Designing a minibinder against ZapA

The target is cell division protein ZapA from Alphaproteobacteria, or possibly one domain of it: MGQVQATINGRLYKLDCADGQEQRLGELANFVGDKVEQLAKEFGQVGDIRLLMMAALVTADELFDLREELKTRQDSEIVREASSAAEVKAAS

The starting design is a minibinder of 86 residues: ETILEMLKKMSPEEMKQMARDKLKEAREHGSPEDVAILEALVNQFIEMVDAGKPIDFENADENSPLWPLELIFLLHRTFMRRAARQ

Folding the sequences together gives this model.
Amino acid sequence: MGQVQATINGRLYKLDCADGQEQRLGELANFVGDKVEQLAKEFGQVGDIRLLMMAALVTADELFDLREELKTRQDSEIVREASSAAEVKAAS
Amino acid sequence: ETILEMLKKMSPEEMKQMARDKLKEAREHGSPEDVAILEALVNQFIEMVDAGKPIDFENADENSPLWPLELIFLLHRTFMRRAARQ
Repeated sequence: MGQVQATINGRLYKLDCADGQEQRLGELANFVGDKVEQLAKEFGQVGDIRLLMMAALVTADELFDLREELKTRQDSEIVREASSAAEVKAAS
Repeated sequence: ETILEMLKKMSPEEMKQMARDKLKEAREHGSPEDVAILEALVNQFIEMVDAGKPIDFENADENSPLWPLELIFLLHRTFMRRAARQ
């Protein structure tokens, strides 16, 4: 049984995990912590729950943008591959 | 200066005008979906202030105008960053 300790905006969180998951959990905690600290610098100490909610909203928005970008790239790859195959067939 | 420190120096009427200005900017540059979200928050904030709800910077909860106001700042920033990428 592993544990990661993360300090986010001055508050200590002790996070339990399976053995071998400590590095991944630490990276996730650092990511969230960095967002919270950036928001705290910009907005001030508006409260830990509010800062964490804001960080979650920013993260979700970034995730949705990335999901849309990936879908666009996948759709473009399908069209490009279909066009290329049609060109090869026509040339043969 | 943090947004909280700036807001503490403002009157409720100045806060309402600032919220309207952010909505105006979003209408000029943002997507209709982003504008709709921000418009709902701005309308909520103005309604709460007009109803006389105090803006308590020490103990804000879901009944405080400070809650939608902070979201207006956050989402306006987020939406303008998206608009600048397009």

The site on ZapA is mostly helical. It includes nonpolar L39, F43, M53, M54, L57 and V58, basic K41 and R50, acidic E42, D61, E62 and D65, and a loop of G44, Q45 and V46. The starting binder meets it mainly through helix 4 and the residues around the beginning of helix 1.

All structures and binding effects here are computed rather than measured, so they may be mistaken. Each variant is made from, and compared with, the best design so far, called the current lead.

1. Q: What does W67Q do in the binder's helix 4? A: The predicted effect is neutral, so the starting design stays the current lead. Tryptophan lies against target R50 and M53, whereas glutamine touches R50 and hydrogen-bonds to it. Binder L71 picks up M53, and binder E70 loses target M54. These gains and losses may cancel.

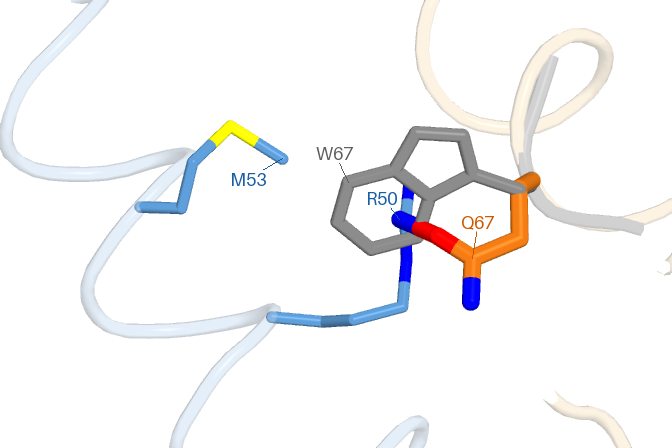
W67Q beside target R50 and M53, with the old side chain gray, the new one orange and target residues blue. The close-ups each come from a single predicted structure, whose polar contacts are dashed; a bond that most other predictions lack is treated as absent in the text.

2. Q: How does E70L, also in helix 4, fare? A: Its predicted effect is positive, and this variant becomes the current lead. Glutamate forms a salt bridge with target R50 and touches V46 and M54; leucine keeps only the V46 contact. A likely explanation is that stripping water from a charge beside nonpolar residues costs more than the salt bridge repays.

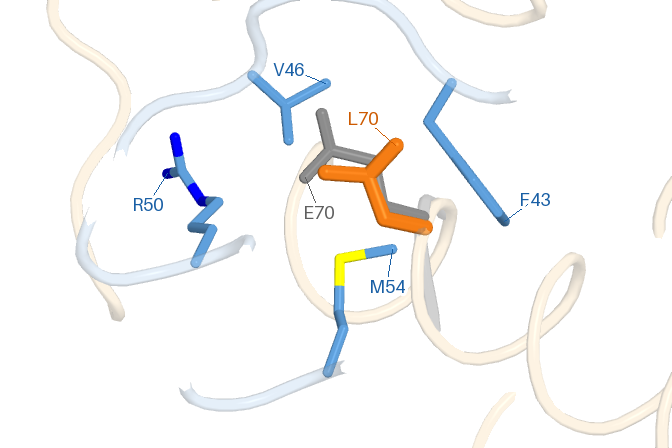
E70L among target F43, V46, R50 and M54.

3. Q: What follows from P68V in helix 4? A: The change is neutral in the prediction and is not kept. Neither proline nor valine makes a lasting contact with ZapA, which may be why the swap matters little.

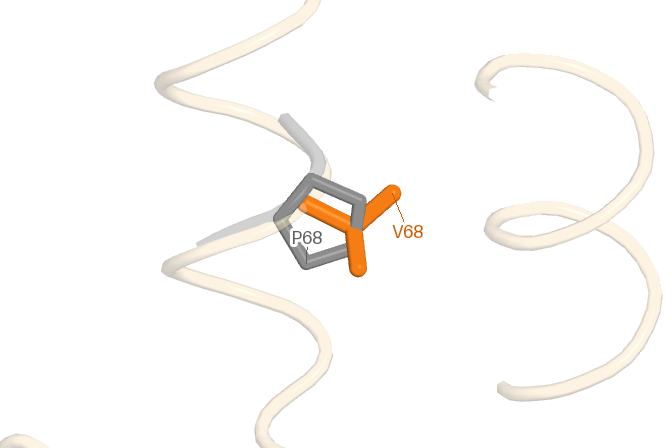
P68V, with no target residue near enough to draw.

4. Q: What happens with A60S, in a binder loop? A: The predicted effect is again neutral, and alanine stays. Its backbone hydrogen bond to target R50 gives way to glancing contacts between serine and target V46 and R50, at no evident cost.

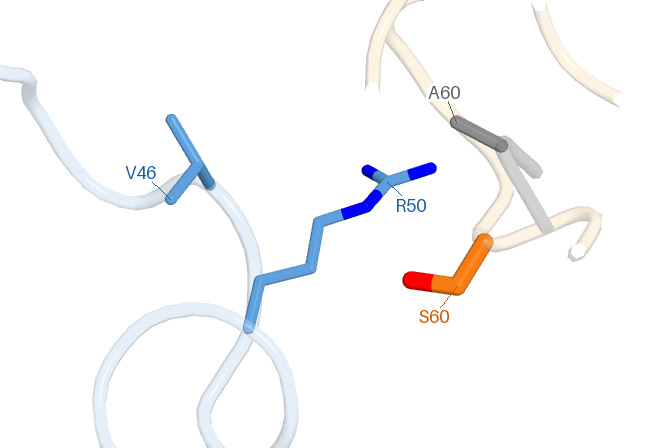
A60S near target V46 and R50.

5. Q: What comes of combining A60I in that loop with R77K and T78R in helix 4? A: Together they have a positive predicted effect, and all three enter the current lead. Isoleucine trades alanine's backbone hydrogen bond for packing against target V46 and R50. Lysine keeps the salt bridge to target E42 but loses the packing there. Where threonine simply touches target D61, arginine forms a salt bridge with it and also rests on V58. A long, positively charged side chain plausibly suits this border between nonpolar and acidic surface, but no change can be credited alone.

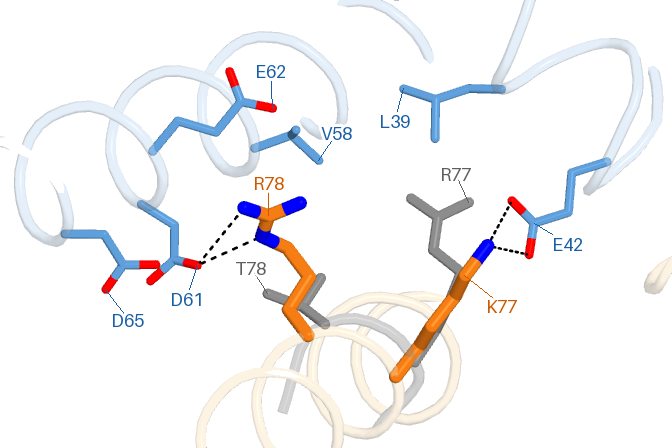
T78R and R77K with target residues including E42, V58 and D61.

6. Q: How do D61E in the binder's loop and R82K and R85K in helix 4 perform? A: The predicted effect is negative, so the current lead stands. Binder residue 61 goes from grazing target R50 to making a backbone hydrogen bond with it. However, binder R82's salt bridges to target D61 and D65 disappear, as does R85's to D65. Lysine preserves the charge, so arginine's reach and broad hydrogen-bonding tip may be what is missing.

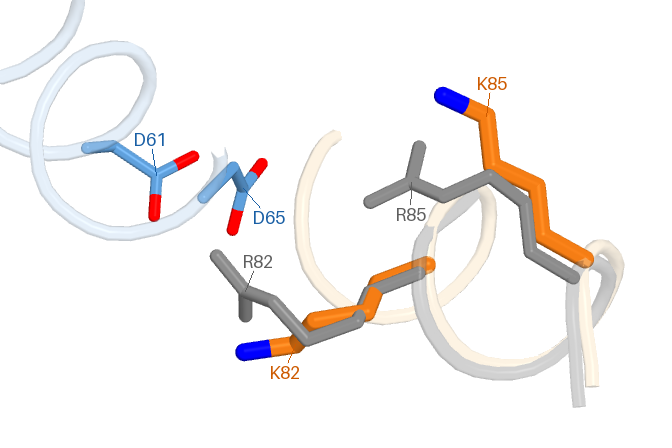
R82K and R85K opposite target D61 and D65.

7. Q: What about F73L, R78N and R82Q, all in helix 4? A: This set comes out negative in the prediction and is dropped. Leucine only brushes target F43, where phenylalanine packs. Residue 78 loses its packing on target V58 and its salt bridge to D61, while residue 82 loses its bridges to target D61 and D65. Binder R81 takes up those acids, apparently without making up the difference.

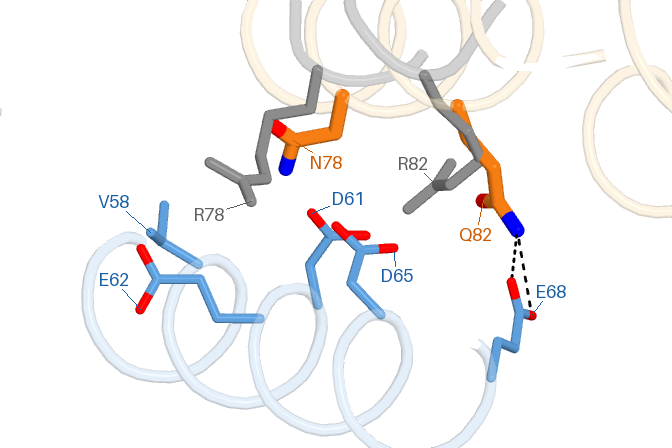
R78N and R82Q with target residues including V58, D61 and D65.

8. Q: What results from binder changes L4Q in helix 1, D61Y in the loop and R82N in helix 4? A: The predicted effect is negative, and none is kept. Glutamine retains leucine's contacts and adds a hydrogen bond to the backbone of target Q45. Tyrosine skims target I49 instead of R50, and binder I60 leaves target V46. Asparagine loses the salt bridges to target D61 and D65, a plausible but unisolated cause.

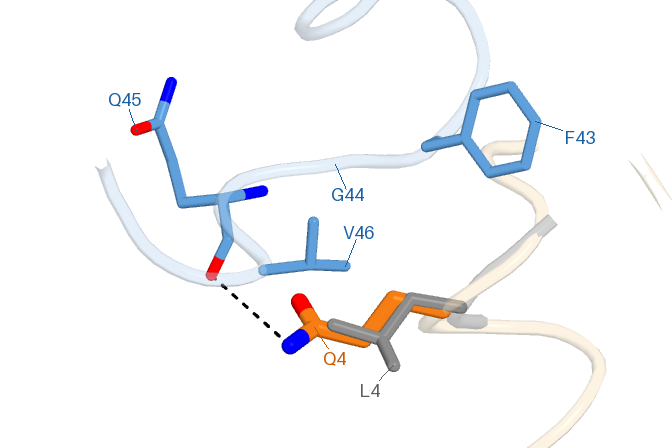
L4Q beside target F43, G44, Q45 and V46.

9. Q: How does W67Y in helix 4 compare? A: It has a negative predicted effect, so tryptophan stays. In the current lead, tryptophan covers target R50, M53 and M54, and tyrosine misses M54. Binder L71 gains M53, while binder R78 stops packing against target D61. Smaller size alone is an unlikely explanation, since glutamine is tolerated here in the starting design, perhaps through its hydrogen bonding.

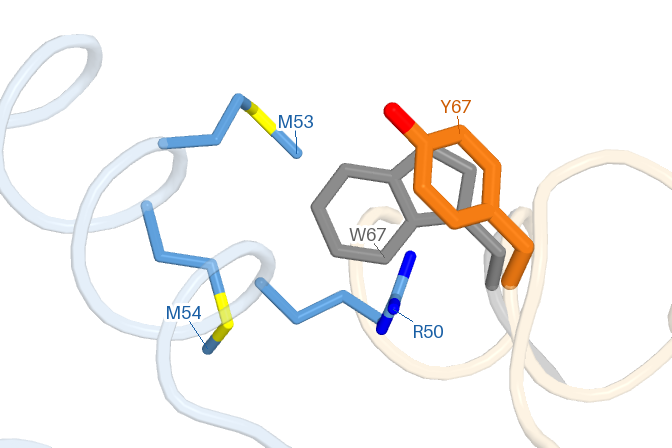
W67Y against target R50, M53 and M54.

10. Q: What does T2V do in the binder's opening loop? A: The predicted effect is neutral, leaving the current lead as it is. Threonine touches target F43 and G44, and valine only F43, suggesting that neither the hydroxyl nor the G44 contact is essential.

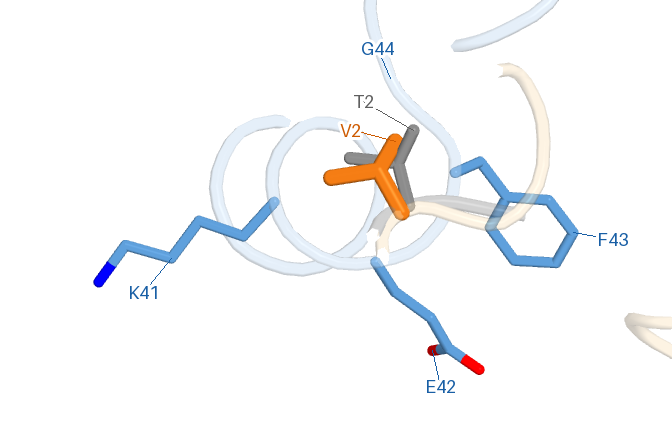
T2V near target K41, E42, F43 and G44.

11. Q: What does L4Q in helix 1 do alone? A: By itself its predicted effect is neutral, and it is not adopted. Both residues rest on target V46 and make a backbone-to-backbone hydrogen bond with F43. This points toward D61Y, R82N or the combination as the trouble in variant 8.

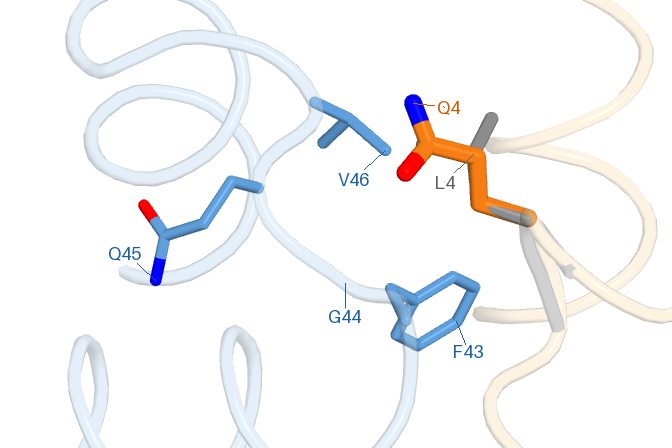
L4Q with target F43 through V46.

12. Q: What happens when T2S in the opening loop joins K77N and R78E in helix 4? A: The predicted effect is strongly negative, and the variant is discarded. Serine keeps target F43 but loses G44, and asparagine gives up the salt bridge to target E42. Glutamate still touches target V58, but replaces a salt bridge with a negative charge close to target D61 and E62. The binder shifts, its I3 losing packing on target E42 and its L70 on F43. Charge repulsion probably adds to the cost of the lost bridges.

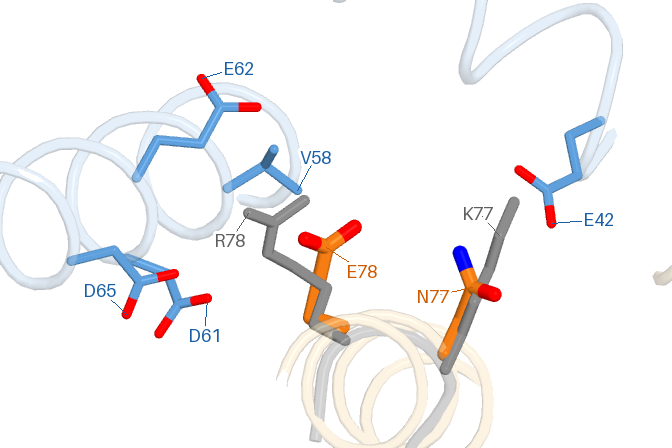
R78E and K77N facing target E42, V58, D61, E62 and D65.

13. Q: How does L4W in helix 1 fare with L70V and F73M in helix 4? A: The prediction is for a negative effect, so the current lead holds. Tryptophan preserves leucine's contacts, and methionine still meets target F43. Valine keeps F43 but exchanges target V46 for M54, and binder I60 also loses V46. Poorer coverage of V46 may contribute, though the changes are not separated.

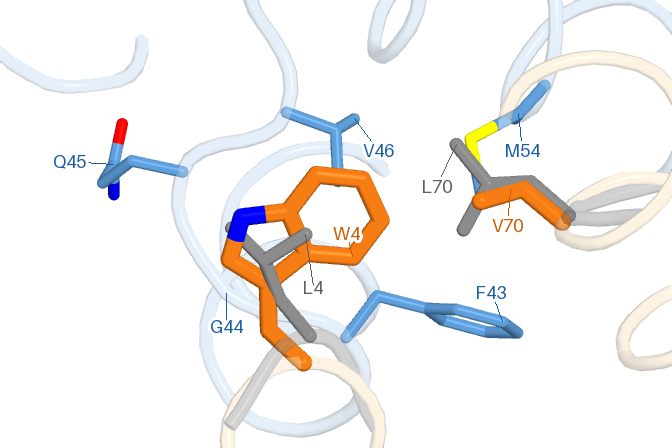
L4W and L70V with target residues including F43, V46 and M54.

14. Q: What about binder changes I3T in helix 1, D61Y in the loop and R82H in helix 4? A: Their joint predicted effect is negative, and none carries forward. Threonine keeps the backbone hydrogen bond to target E42 but loses packing there. Histidine offers a hydrogen bond to target D61 in place of salt bridges to D61 and D65. Tyrosine settles against target I49, and binder N59 and L74 gain target R50 and L57, respectively. Meanwhile, binder I60, L70 and R78 lose target V46, F43 and V58. Amid so much rearrangement, the loss of R82 is only a suspect.

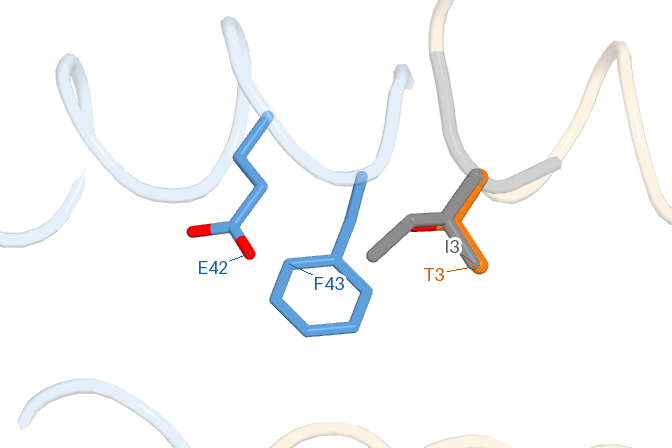
I3T beside target E42 and F43.

15. Q: What follows from T2F in the opening loop, L4F in helix 1 and F73W in helix 4? A: A strongly negative effect is predicted, and the set is dropped. Residue 2 moves from target F43 to K41 while keeping G44. Residue 4 still touches target V46 but loses its backbone hydrogen bond to F43. Tryptophan stays on F43, and binder R78 loses packing against target D61. The larger rings together may crowd the backbone out of position.

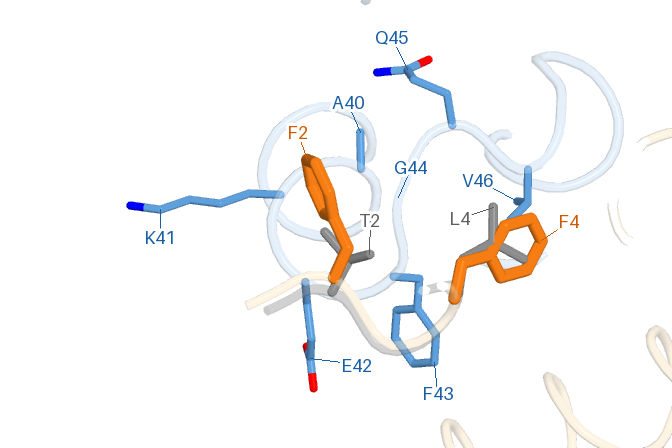
T2F and L4F along target A40 through V46.

16. Q: How does T2N in the opening loop compare? A: It is neutral in the prediction, so threonine remains. Asparagine touches the same target residues, F43 and G44. Binder I3 loses its packing on target E42 with no apparent penalty.

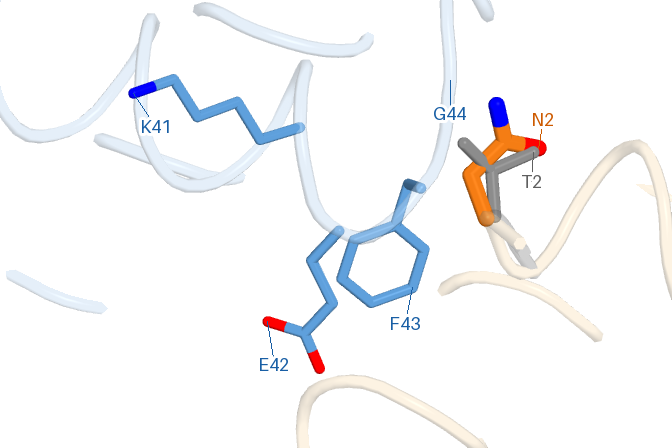
T2N near target K41, E42, F43 and G44.

17. Q: What comes of I3V in helix 1 with L70M and F73V in helix 4? A: The predicted effect is neutral, and the current lead is unchanged. Residue 3 loses packing on target E42 but keeps its backbone hydrogen bond there. All three positions still touch target F43, and methionine retains V46. This patch seems to accept several nonpolar shapes.

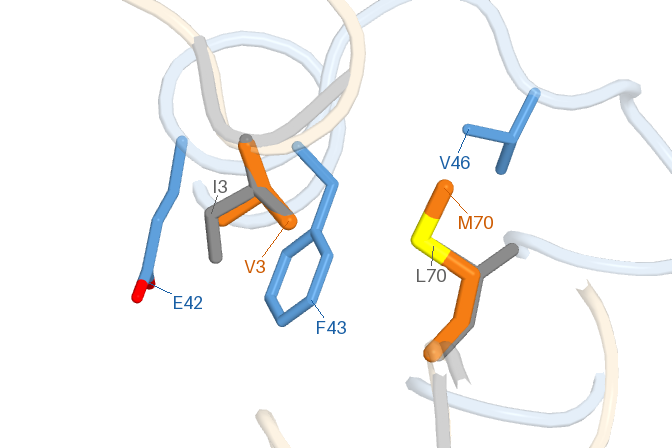
I3V and L70M around target E42, F43 and V46.

The best design overall is variant 5, carrying A60I, E70L, R77K and T78R. Relative to the start, the predicted effect is strongly positive, and the interface is modelled with confidence.

Its sequence is: ETILEMLKKMSPEEMKQMARDKLKEAREHGSPEDVAILEALVNQFIEMVDAGKPIDFENIDENSPLWPLLLIFLLHKRFMRRAARQ

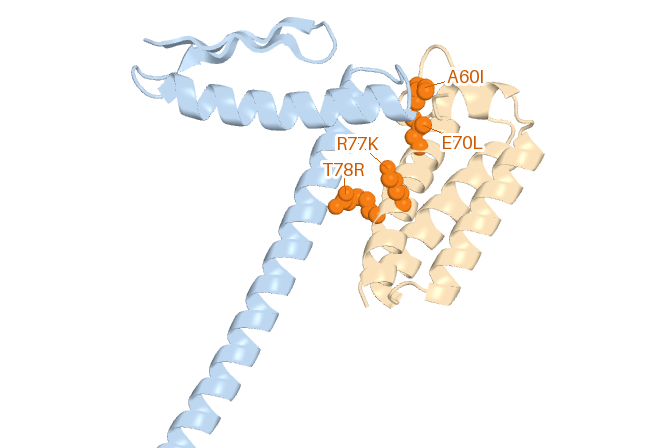
The final complex, with the target pale blue, the binder pale orange and side chains that differ from the start as orange spheres.

The predictions favor nonpolar side chains over target F43, V46, M54 and V58, supplied by binder I60, L70, F73 and L74, although position 74 is never varied. Leucine over glutamate at 70 is the only gain isolated to a single change. At binder position 67, beside target R50 and M53, tryptophan is favored over tyrosine.

They also favor positive charge facing the target's acids: binder K77 at target E42, and arginines at 78, 82 and 85 along target D61 and D65. Every variant replacing R82 fares worse, though always alongside other changes. Binder positions 3 and 4 hydrogen-bond through their backbones to target E42 and F43 and, like position 2, allow some side-chain variety.

The modelled results argue against an acid at binder position 78, against shortening the arginines, and against loading positions 2, 4 and 73 with larger aromatic side chains all at once.